Side-chain swaps in a minibinder against methylglyoxal synthase

The target is methylglyoxal synthase from Treponema socranskii.

Target sequence: MRRKLRIALVAHDNRKADIVDWALNNAEMLSQHRLFGTGTTGTLVRESFMKRGIASDITCMHSGPMGGDAEIAALVVRKEIDFAVFFIDDLNPQPHEADIQMLLRQCRIHNIPIACNRYSADLMITSSLWDDAGYVPKDPIYAPFDRKAFEESLKVKE

Starting binder sequence: HHMSGAELSEELRRLSAQFKGYMAFIAELGHMLLERFKDSKSPKEKEIVRQMRELLAELDRLMRAGASDRQLYEVVLRIEKVLFN

A model of the two together, with the target as the first chain:
């Protein structure tokens, strides 16, 4: 049984062209899922899909003070992201490197698969586990924050 | 399916623990914001820093006072607004 996924798309500036090209090469598959991108990356992917006449369900994160990486990390912590594609540039100094390391740490904590390069992304999306609704990953070590259930629990204590 | 009293108590403890983990994550982002803009000359960014300092200090005070999850959550929501708006 196949399920609809929530996929984060993030790339350092020099890797944005690479992630857009990867997304276009996989557009038929990606268009069946919900995509979440940082403001710039999300916009570039959306525009590229539109030029090809491909419908997309992509949310571009806000440009708030902490930026899109932090907002995507919050989605990971709330278990609202299934997979991350995160093209990293290790050859150049990056502004706000702490944001990237924080996002990577949250993905590891919450057992969210991360593809940090193209070959890993290709392997991830061709896996029989990719959209298998019958597969339940063992481990996360840490339970995610279920905002809705928590808010309901506050009503019980009123 | 109706939970027993023991099952309900266990579920409430689990949800509170999940919230405490989320609260720690949100506070971490708050401190990262303070560090990011510590030397900013922008009045807008200085105001954001001022607001975040006040909110993180209030969160710490409430934690030390043994405040309820509701009281803590109200501050967490305000921190989220500063971080993501």
């Amino acid at each position: 049984m196949r399920r609809k996924l929530r996929i984060a798309l993030v790339a350092h500036d020099n890797r944005k062209a690479d992630i857009v090209d990867w997304a276009l090469n996989n557009a038929e598959m990606l268009s069946q899922h919900r995509l979440f991108g940082t403001g710039t990356t999300g916009t570039l992917v959306r525009e590229s899909f539109m030029k090809r006449g491909i419908a997309s369900d992509i949310t571009c994160m806000h440009s708030g003070p902490m930026g899109g990486d932090a907002e995507i990390a919050a989605l990971v912590v709330r278990k609202e992201i299934d997979f991350a594609v995160f093209f990293i540039d290790d050859l150049n100094p990056q502004p706000h490197e702490a944001d990237i390391q924080m996002l990577l740490r949250q993905c590891r904590i919450h057992n969210i698969p991360i593809a940090c390069n193209r070959y890993s992304a290709d392997l991830m999306i061709t896996s029989s586990l990719w959209d298998d609704a019958g597969y339940v990953p063992k481990d996360p070590i840490y339970a995610p924050f279920d905002r809705k259930a928590f808010e309901e629990s506050l009503k019980v204590k009123e | 399916h109706h939970m027993s009293g023991a099952e309900l108590s266990e579920e409430l403890r689990r949800l509170s623990a999940q919230f405490k983990g989320y609260m720690a994550f949100i506070a971490e982002l708050g401190h990262m914001l303070l560090e990011r803009f510590k030397d900013s000359k922008s009045p807008k960014e200085k105001e954001i820093v001022r607001q975040m300092r006040e909110l993180l200090a209030e969160l710490d005070r409430l934690m030390r006072a043994g405040a309820s999850d509701r009281q803590l959550y109200e501050v967490v929501l305000r921190i989220e607004k500063v971080l993501f708006n």

All structures and outcomes here are computed predictions, and none has been tested by experiment.

Trial 1. The swaps p.Phe25Tyr/p.Arg70Leu/p.Val82Trp greatly underperform the starting binder, our first baseline, in silico. Beforehand, binder Phe25 in helix 1 nestles against target Ala73, Ala74, Val77, Met102 and Gln106, while binder Arg70 in helix 3 pairs with target Glu158. Burying a hydroxyl or removing that charge could be costly, but the variant cannot be placed reliably, so the cause stays open.

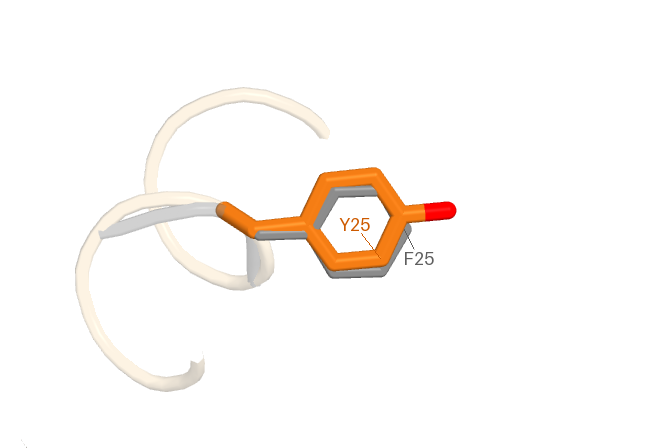
In this view of p.Phe25Tyr, with the old binder laid onto the new pose, the old side chain is gray and the new one orange, while target residues, elsewhere blue, are too distant to draw. Here and below, any dashes link polar atoms that lie close in one sampled model; only those that persist from model to model count as bonds in the text.

Trial 2. With p.Gly21Arg/p.Ala27Val/p.Asp69Leu, the design slightly outperforms the baseline in silico and replaces it. Binder Arg21 reaches target Tyr142 and the Ala143 backbone, where glycine had no lasting contact. In helix 3, binder Leu69 meets target Phe150 as aspartate did, plausibly suiting the nonpolar ring better. Binder Val27 stays off the interface, and no swap can be credited individually.

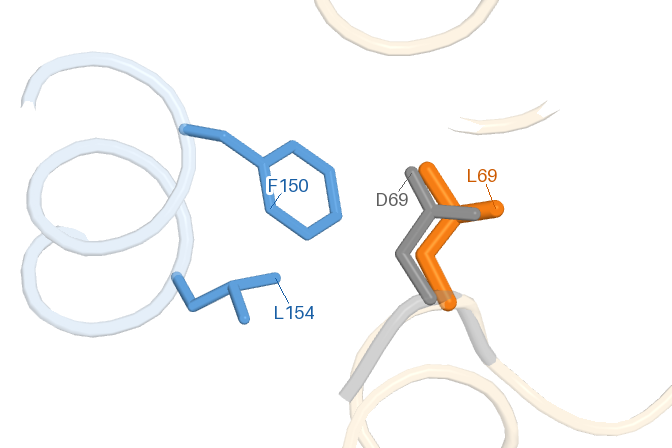
The swap p.Asp69Leu is shown beside target Phe150 and Leu154.

Trial 3. The pair p.Tyr22Phe/p.Phe37Tyr underperforms by a wide margin in silico. In the baseline, binder Tyr22 rests on target Val77, Arg78 and Phe145 and hydrogen-bonds to Arg147, while binder Phe37 touches target Pro65. Phenylalanine lacks the hydroxyl for that bond, but with no dependable model of the new complex, this is only a possible explanation.

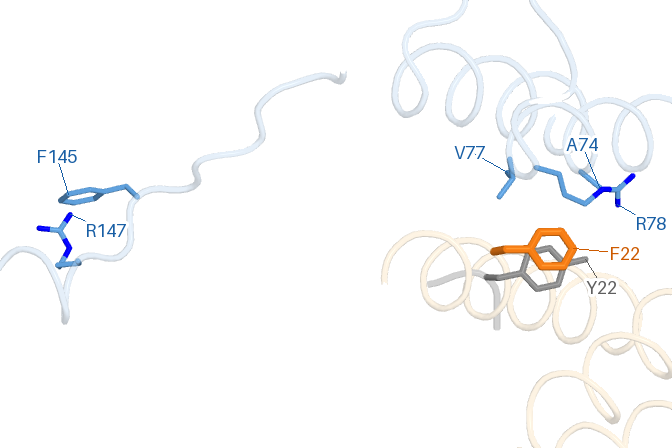
Target Ala74, Val77, Arg78, Phe145 and Arg147 surround p.Tyr22Phe.

Trial 4. Combining p.Tyr22Phe/p.Leu33Gly/p.Phe37Tyr also underperforms heavily in silico. The binder shifts, and its Phe22 retains only target Val77. Binder Gly33 gives up most of leucine's packing on the target's Pro65 and Met66 loop, although binder Tyr37 gains a hydrogen bond to the Pro65 backbone. Lost packing along helix 1 may outweigh that gain.

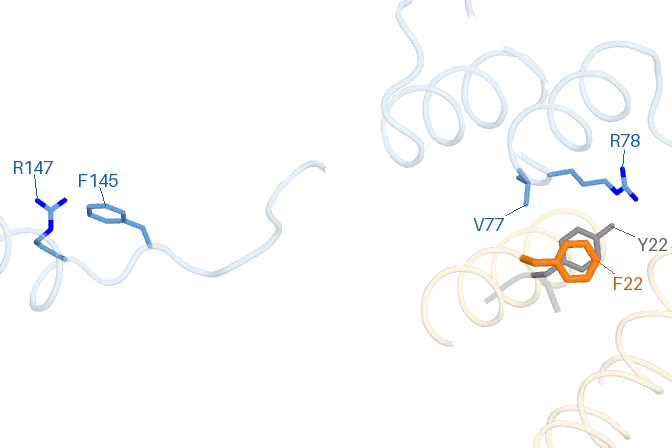
The swap p.Tyr22Phe appears with target Val77, Arg78, Phe145 and Arg147.

Trial 5. In silico, p.Leu12Val/p.Phe25Met greatly underperforms the baseline. Binder Leu12 only grazed target Ser153, whereas binder Phe25 covered target Ala73, Ala74, Val77 and Gln106. A flexible methionine may replace that flat ring poorly, though the swaps are not separated and the new placement is uncertain.

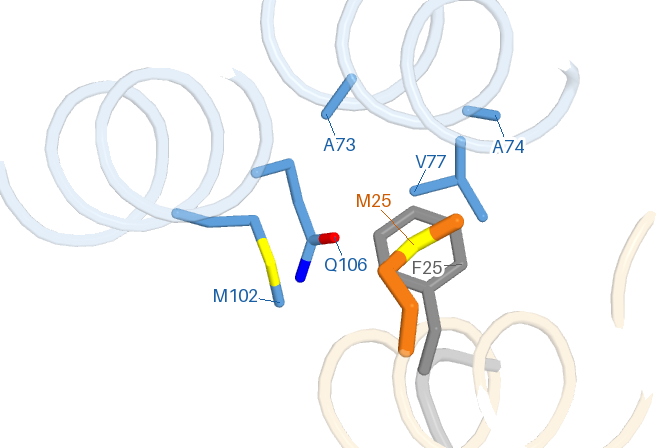
Target Ala73, Ala74, Val77, Met102 and Gln106 frame p.Phe25Met.

Trial 6. The swaps p.Phe37Tyr/p.Pro43Glu roughly match the baseline in silico and are not kept. Binder Tyr37 preserves the ring contact with target Pro65 and adds a hydrogen bond to its backbone. Binder position 43, in helix 2, has no lasting partner either way. A backbone hydrogen bond between binder Phe84 and target Gly64 disappears, perhaps offsetting the gain.

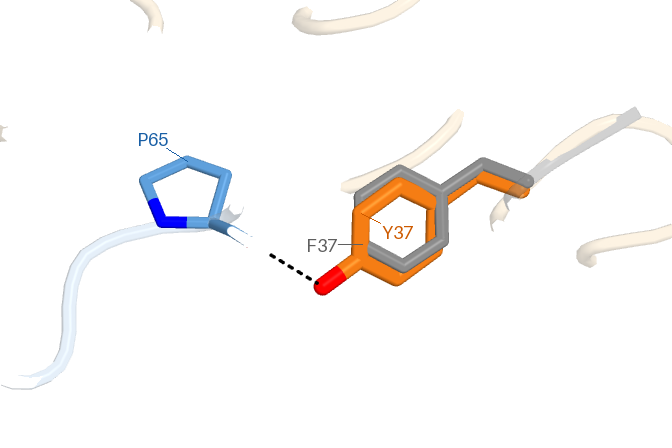
The swap p.Phe37Tyr is drawn next to target Pro65.

Trial 7. Carrying p.Met3His/p.Phe37Tyr, the design outperforms in silico and becomes the baseline. Binder Tyr37 again lies against target Pro65 and bonds to its backbone, a sensible match between a hydroxyl donor and a loop carbonyl. Binder residue 3, in a loop, makes no steady contact before or after. The new bond may help, but the previous trial suggests that the accompanying swap matters too.

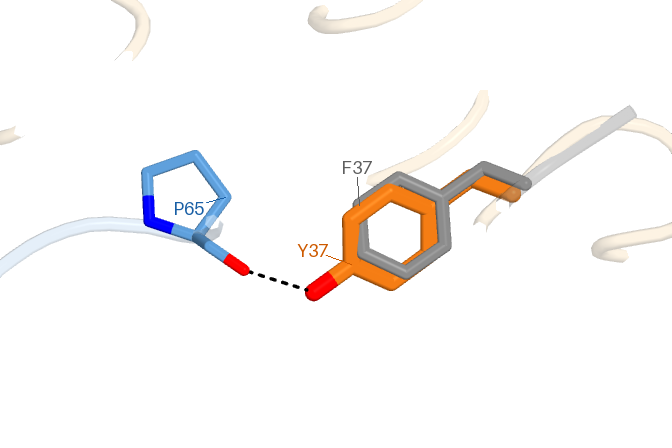
Target Pro65 is shown with p.Phe37Tyr.

Trial 8. Introducing p.Tyr22Phe/p.Leu77Lys leaves performance about level in silico, so the baseline stands. Binder Phe22 keeps target Phe145 but loses Val77 and the hydrogen bond to Arg147. Binder Lys77 in helix 3 only brushes target Arg147 and Glu151. The hydroxyl at binder position 22 appears dispensable in this background.

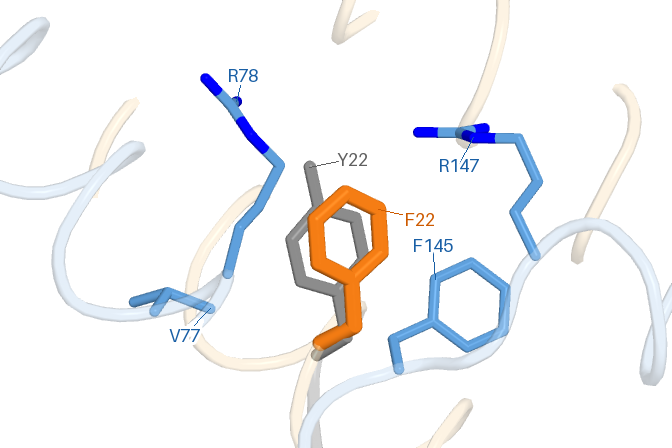
The view of p.Tyr22Phe includes target Val77, Arg78, Phe145 and Arg147.

Trial 9. The pair p.Tyr22Phe/p.Asp39Asn comes out about even in silico and is set aside. Binder Phe22 again touches only target Phe145, and binder loop residue 39 engages nothing on the target in either form. This supports the idea that ring packing is the more useful contribution of position 22.

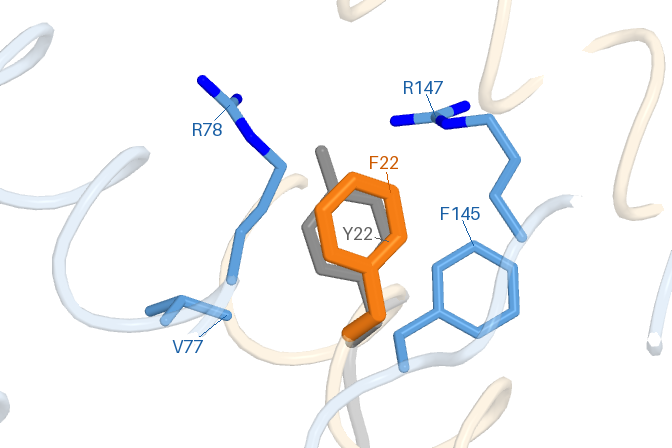
Target Val77, Arg78, Phe145 and Arg147 are drawn around p.Tyr22Phe.

Trial 10. With p.Leu33Val/p.Tyr37Phe, the binder underperforms in silico. Its smaller Val33 still reaches target Pro65 and Met66, but its Phe37 cannot hydrogen-bond to the Pro65 backbone. Target Met66 also loses packing from binder Arg36 and a backbone bond to binder Leu83, suggesting a looser fit around this loop.

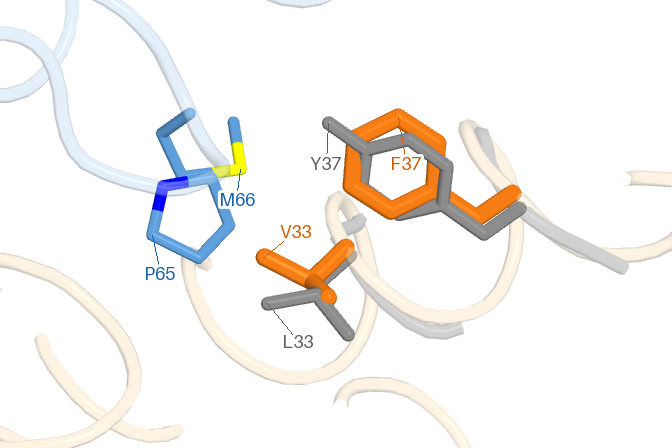
The swaps p.Leu33Val/p.Tyr37Phe appear beside target Pro65 and Met66.

Trial 11. The combination p.Tyr37Phe/p.Ile48Gln likewise underperforms in silico. Both binder positions still touch target Pro65, but the hydroxyl's bond is gone, and helix 2 now offers a polar glutamine to the nonpolar proline ring. Sharing the tyrosine loss with the previous trial points toward a useful hydroxyl, although neither trial isolates it.

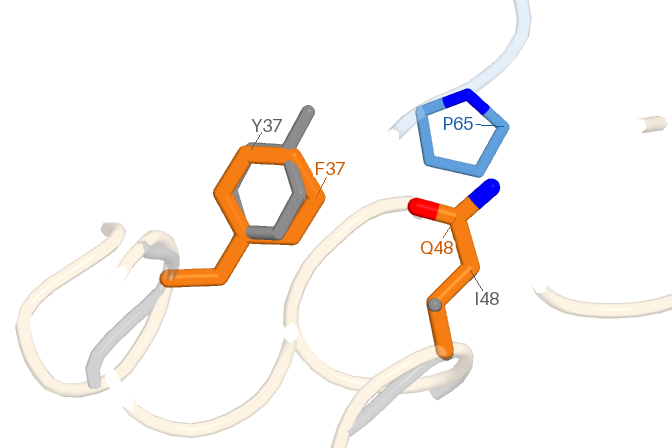
Target Pro65 is drawn with p.Tyr37Phe/p.Ile48Gln.

Trial 12. In silico, p.Leu15Asn/p.Arg36Lys underperforms the baseline. Binder Asn15 touches target Ser153 in place of leucine's nonpolar partners, Ala149 and Phe150. Further along helix 1, binder Lys36 still bonds to the target loop backbone but loses arginine's salt bridge to target Asp99. Positive charge alone may not replace arginine's broad, branched tip, though either swap could explain the decline.

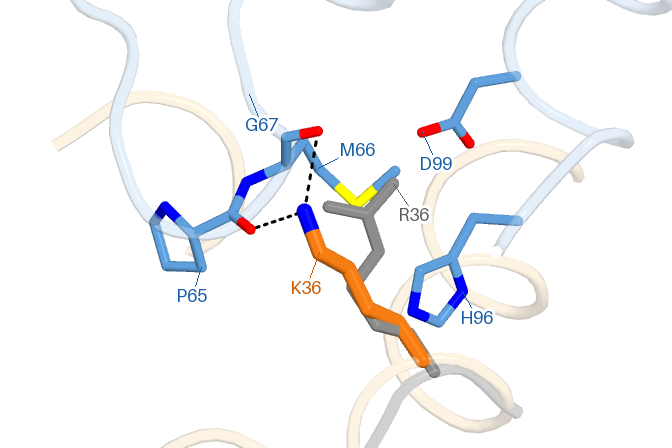
The swap p.Arg36Lys is shown among target Pro65, Met66, Gly67, His96 and Asp99.

Trial 13. Making p.Glu28Val/p.Leu33Tyr gives a design that underperforms severely in silico. Binder Val28 cannot form glutamate's salt bridge with target Arg105. Binder Tyr33 stays against target Pro65 and Met66, but binder Arg36 and Ile48 lose contacts with that loop. Both the missing charge pair and crowding by the larger ring are plausible causes.

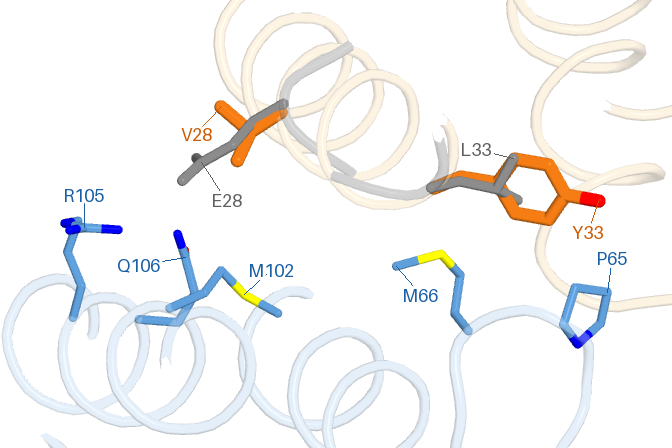
Target Pro65, Met66, Met102, Arg105 and Gln106 accompany p.Glu28Val/p.Leu33Tyr.

Trial 14. The set p.Leu15Phe/p.Tyr22Asn/p.Arg36Gln underperforms by a large margin in silico. Binder residue 15 leaves target Ala149 and Phe150, binder Asn22 trades its former partners for target Arg78, and neutral binder Gln36 forfeits the salt bridge to target Asp99. The binder also moves, bringing its Arg21 near the like-charged target Lys79. Several anchors on helix 1 seem to give way together.

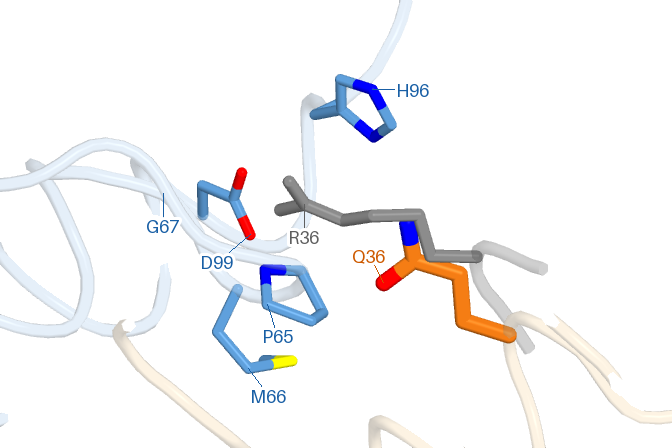
The view of p.Arg36Gln includes target Pro65, Met66, Gly67, His96 and Asp99.

Trial 15. After p.Gln18Glu/p.Arg21Tyr, the design underperforms in silico. Binder Gln18 lay along target Ala143, Pro144 and Phe145 and hydrogen-bonded to the Asp146 backbone, whereas glutamate keeps only Ala143. A carboxylate cannot donate hydrogen bonds as an amide does, which may matter here. Meanwhile, binder residue 21 exchanges target Tyr142 for Gln106 and Ile109, further reducing contact with the same target loop.

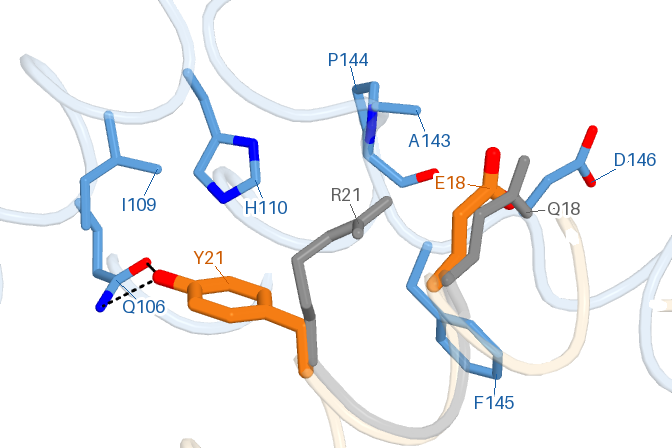
The swaps p.Gln18Glu/p.Arg21Tyr appear with target Gln106, Ile109, His110 and Ala143 through Asp146.

Trial 16. The pair p.Tyr22Phe/p.Leu33Gly slightly outperforms in silico and is carried forward. Binder Phe22 holds target Phe145 while releasing Val77 and Arg147, and binder Gly33 merely grazes target Met66 where leucine covered Pro65 and Met66. These losses do not explain the gain. The new baseline differs from the design in trial 4 only by His3 in place of Met3, showing how sensitive the predictions can be to a binder residue outside the interface.

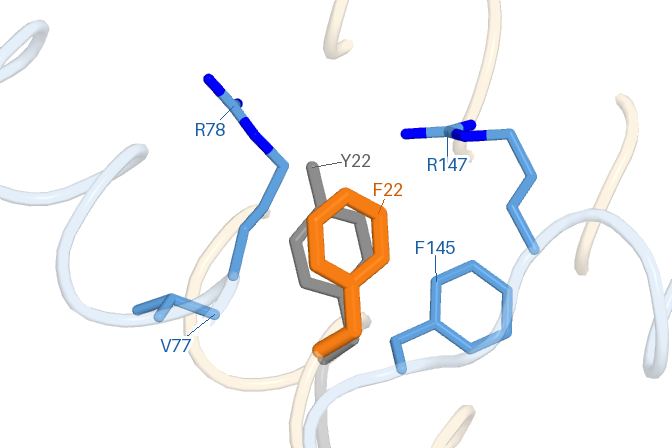
Target Val77, Arg78, Phe145 and Arg147 frame p.Tyr22Phe.

Trial 17. With p.Phe22Tyr/p.Ser42Asp, the design underperforms the new baseline in silico. Binder Tyr22 recovers target Val77 and the bond to Arg147, while binder loop residue 42 remains off the interface. Elsewhere, binder Arg70 loses its bond to the target Leu154 backbone, and binder Phe84 leaves target Ala70. Those losses or the added negative charge may outweigh the restored contacts.

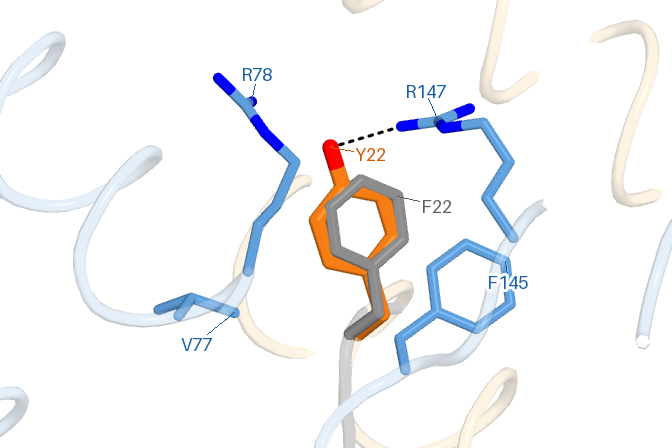
The swap p.Phe22Tyr is shown with target Val77, Arg78, Phe145 and Arg147.

Trial 18. In silico, p.Leu8Glu/p.Tyr37Trp/p.Leu69Asp underperforms. Binder Trp37 spreads over target Pro65 and Met66 but lacks tyrosine's backbone hydrogen bond. Binder Asp69 puts a charge back against target Phe150, and binder Glu8 only skims target Val156. The lost bond and the poorer nonpolar match are both reasonable suspects.

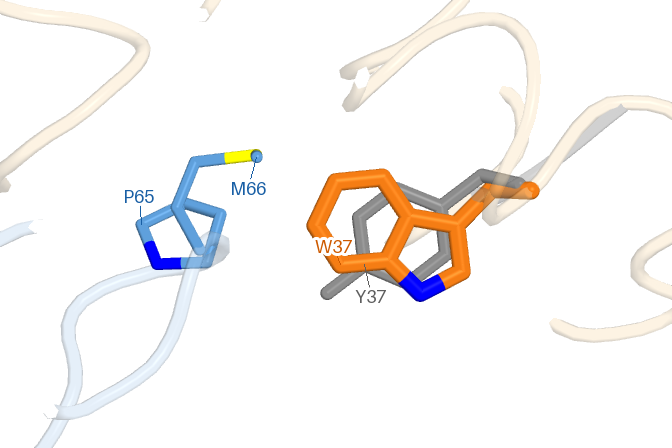
Target Pro65 and Met66 are drawn beside p.Tyr37Trp.

Trial 19. The swaps p.Leu15Met/p.Asn85Met greatly underperform in silico. Binder Leu15 sat on target Ala149 and Phe150, while the binder's terminal Asn85 hardly reached target Pro65. Branched leucine may fit its patch better than methionine, but the variant's position on the target is too uncertain to interpret.

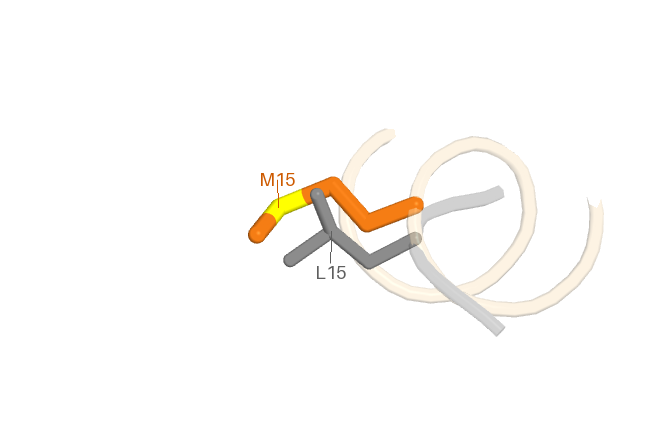
The swap p.Leu15Met is shown with the old binder laid onto the new pose and no target residue near enough to draw.

The best design is the one from trial 16, which far outperforms the start in silico and has a confidently predicted interface. It carries p.Met3His/p.Gly21Arg/p.Tyr22Phe/p.Ala27Val/p.Leu33Gly/p.Phe37Tyr/p.Asp69Leu.

Final binder sequence: HHHSGAELSEELRRLSAQFKRFMAFIVELGHMGLERYKDSKSPKEKEIVRQMRELLAELDRLMRAGASLRQLYEVVLRIEKVLFN

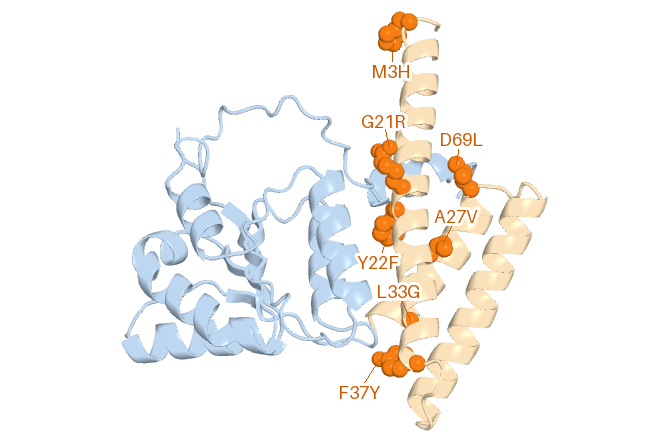
The final complex shows the target in pale blue and the binder in pale orange, with side chains that differ from the start as orange spheres.

For this target, the predictions favor a nonpolar face on binder helices 1 and 3. Binder Leu15, Phe19, Leu69, Tyr73 and an aromatic ring at 22 cover the region around target Phe145 and Phe150. Binder Phe25, Leu29, Met32 and Phe84 cover the target helices bearing Ala70, Ala74 and Met102. Some of these positions were never varied, so their support comes from modelled contacts alone.

Around that face, the predictions favor specific polar partners: binder Gln18 for the target Asp146 backbone, binder Glu28 for target Arg105, binder Arg36 for target Asp99, and binder Tyr37 for the target Pro65 backbone. Binder Arg70 and Glu80 pair with target Glu158 and Arg147, respectively, and binder Arg21 rests on target Tyr142.

The predictions disfavor designs that replace binder Leu15 or Phe25, break those polar pairings, or put a bulky ring at binder position 33, where glycine can suffice. Because every trial combines swaps, each preference is an inference that may depend on the surrounding sequence.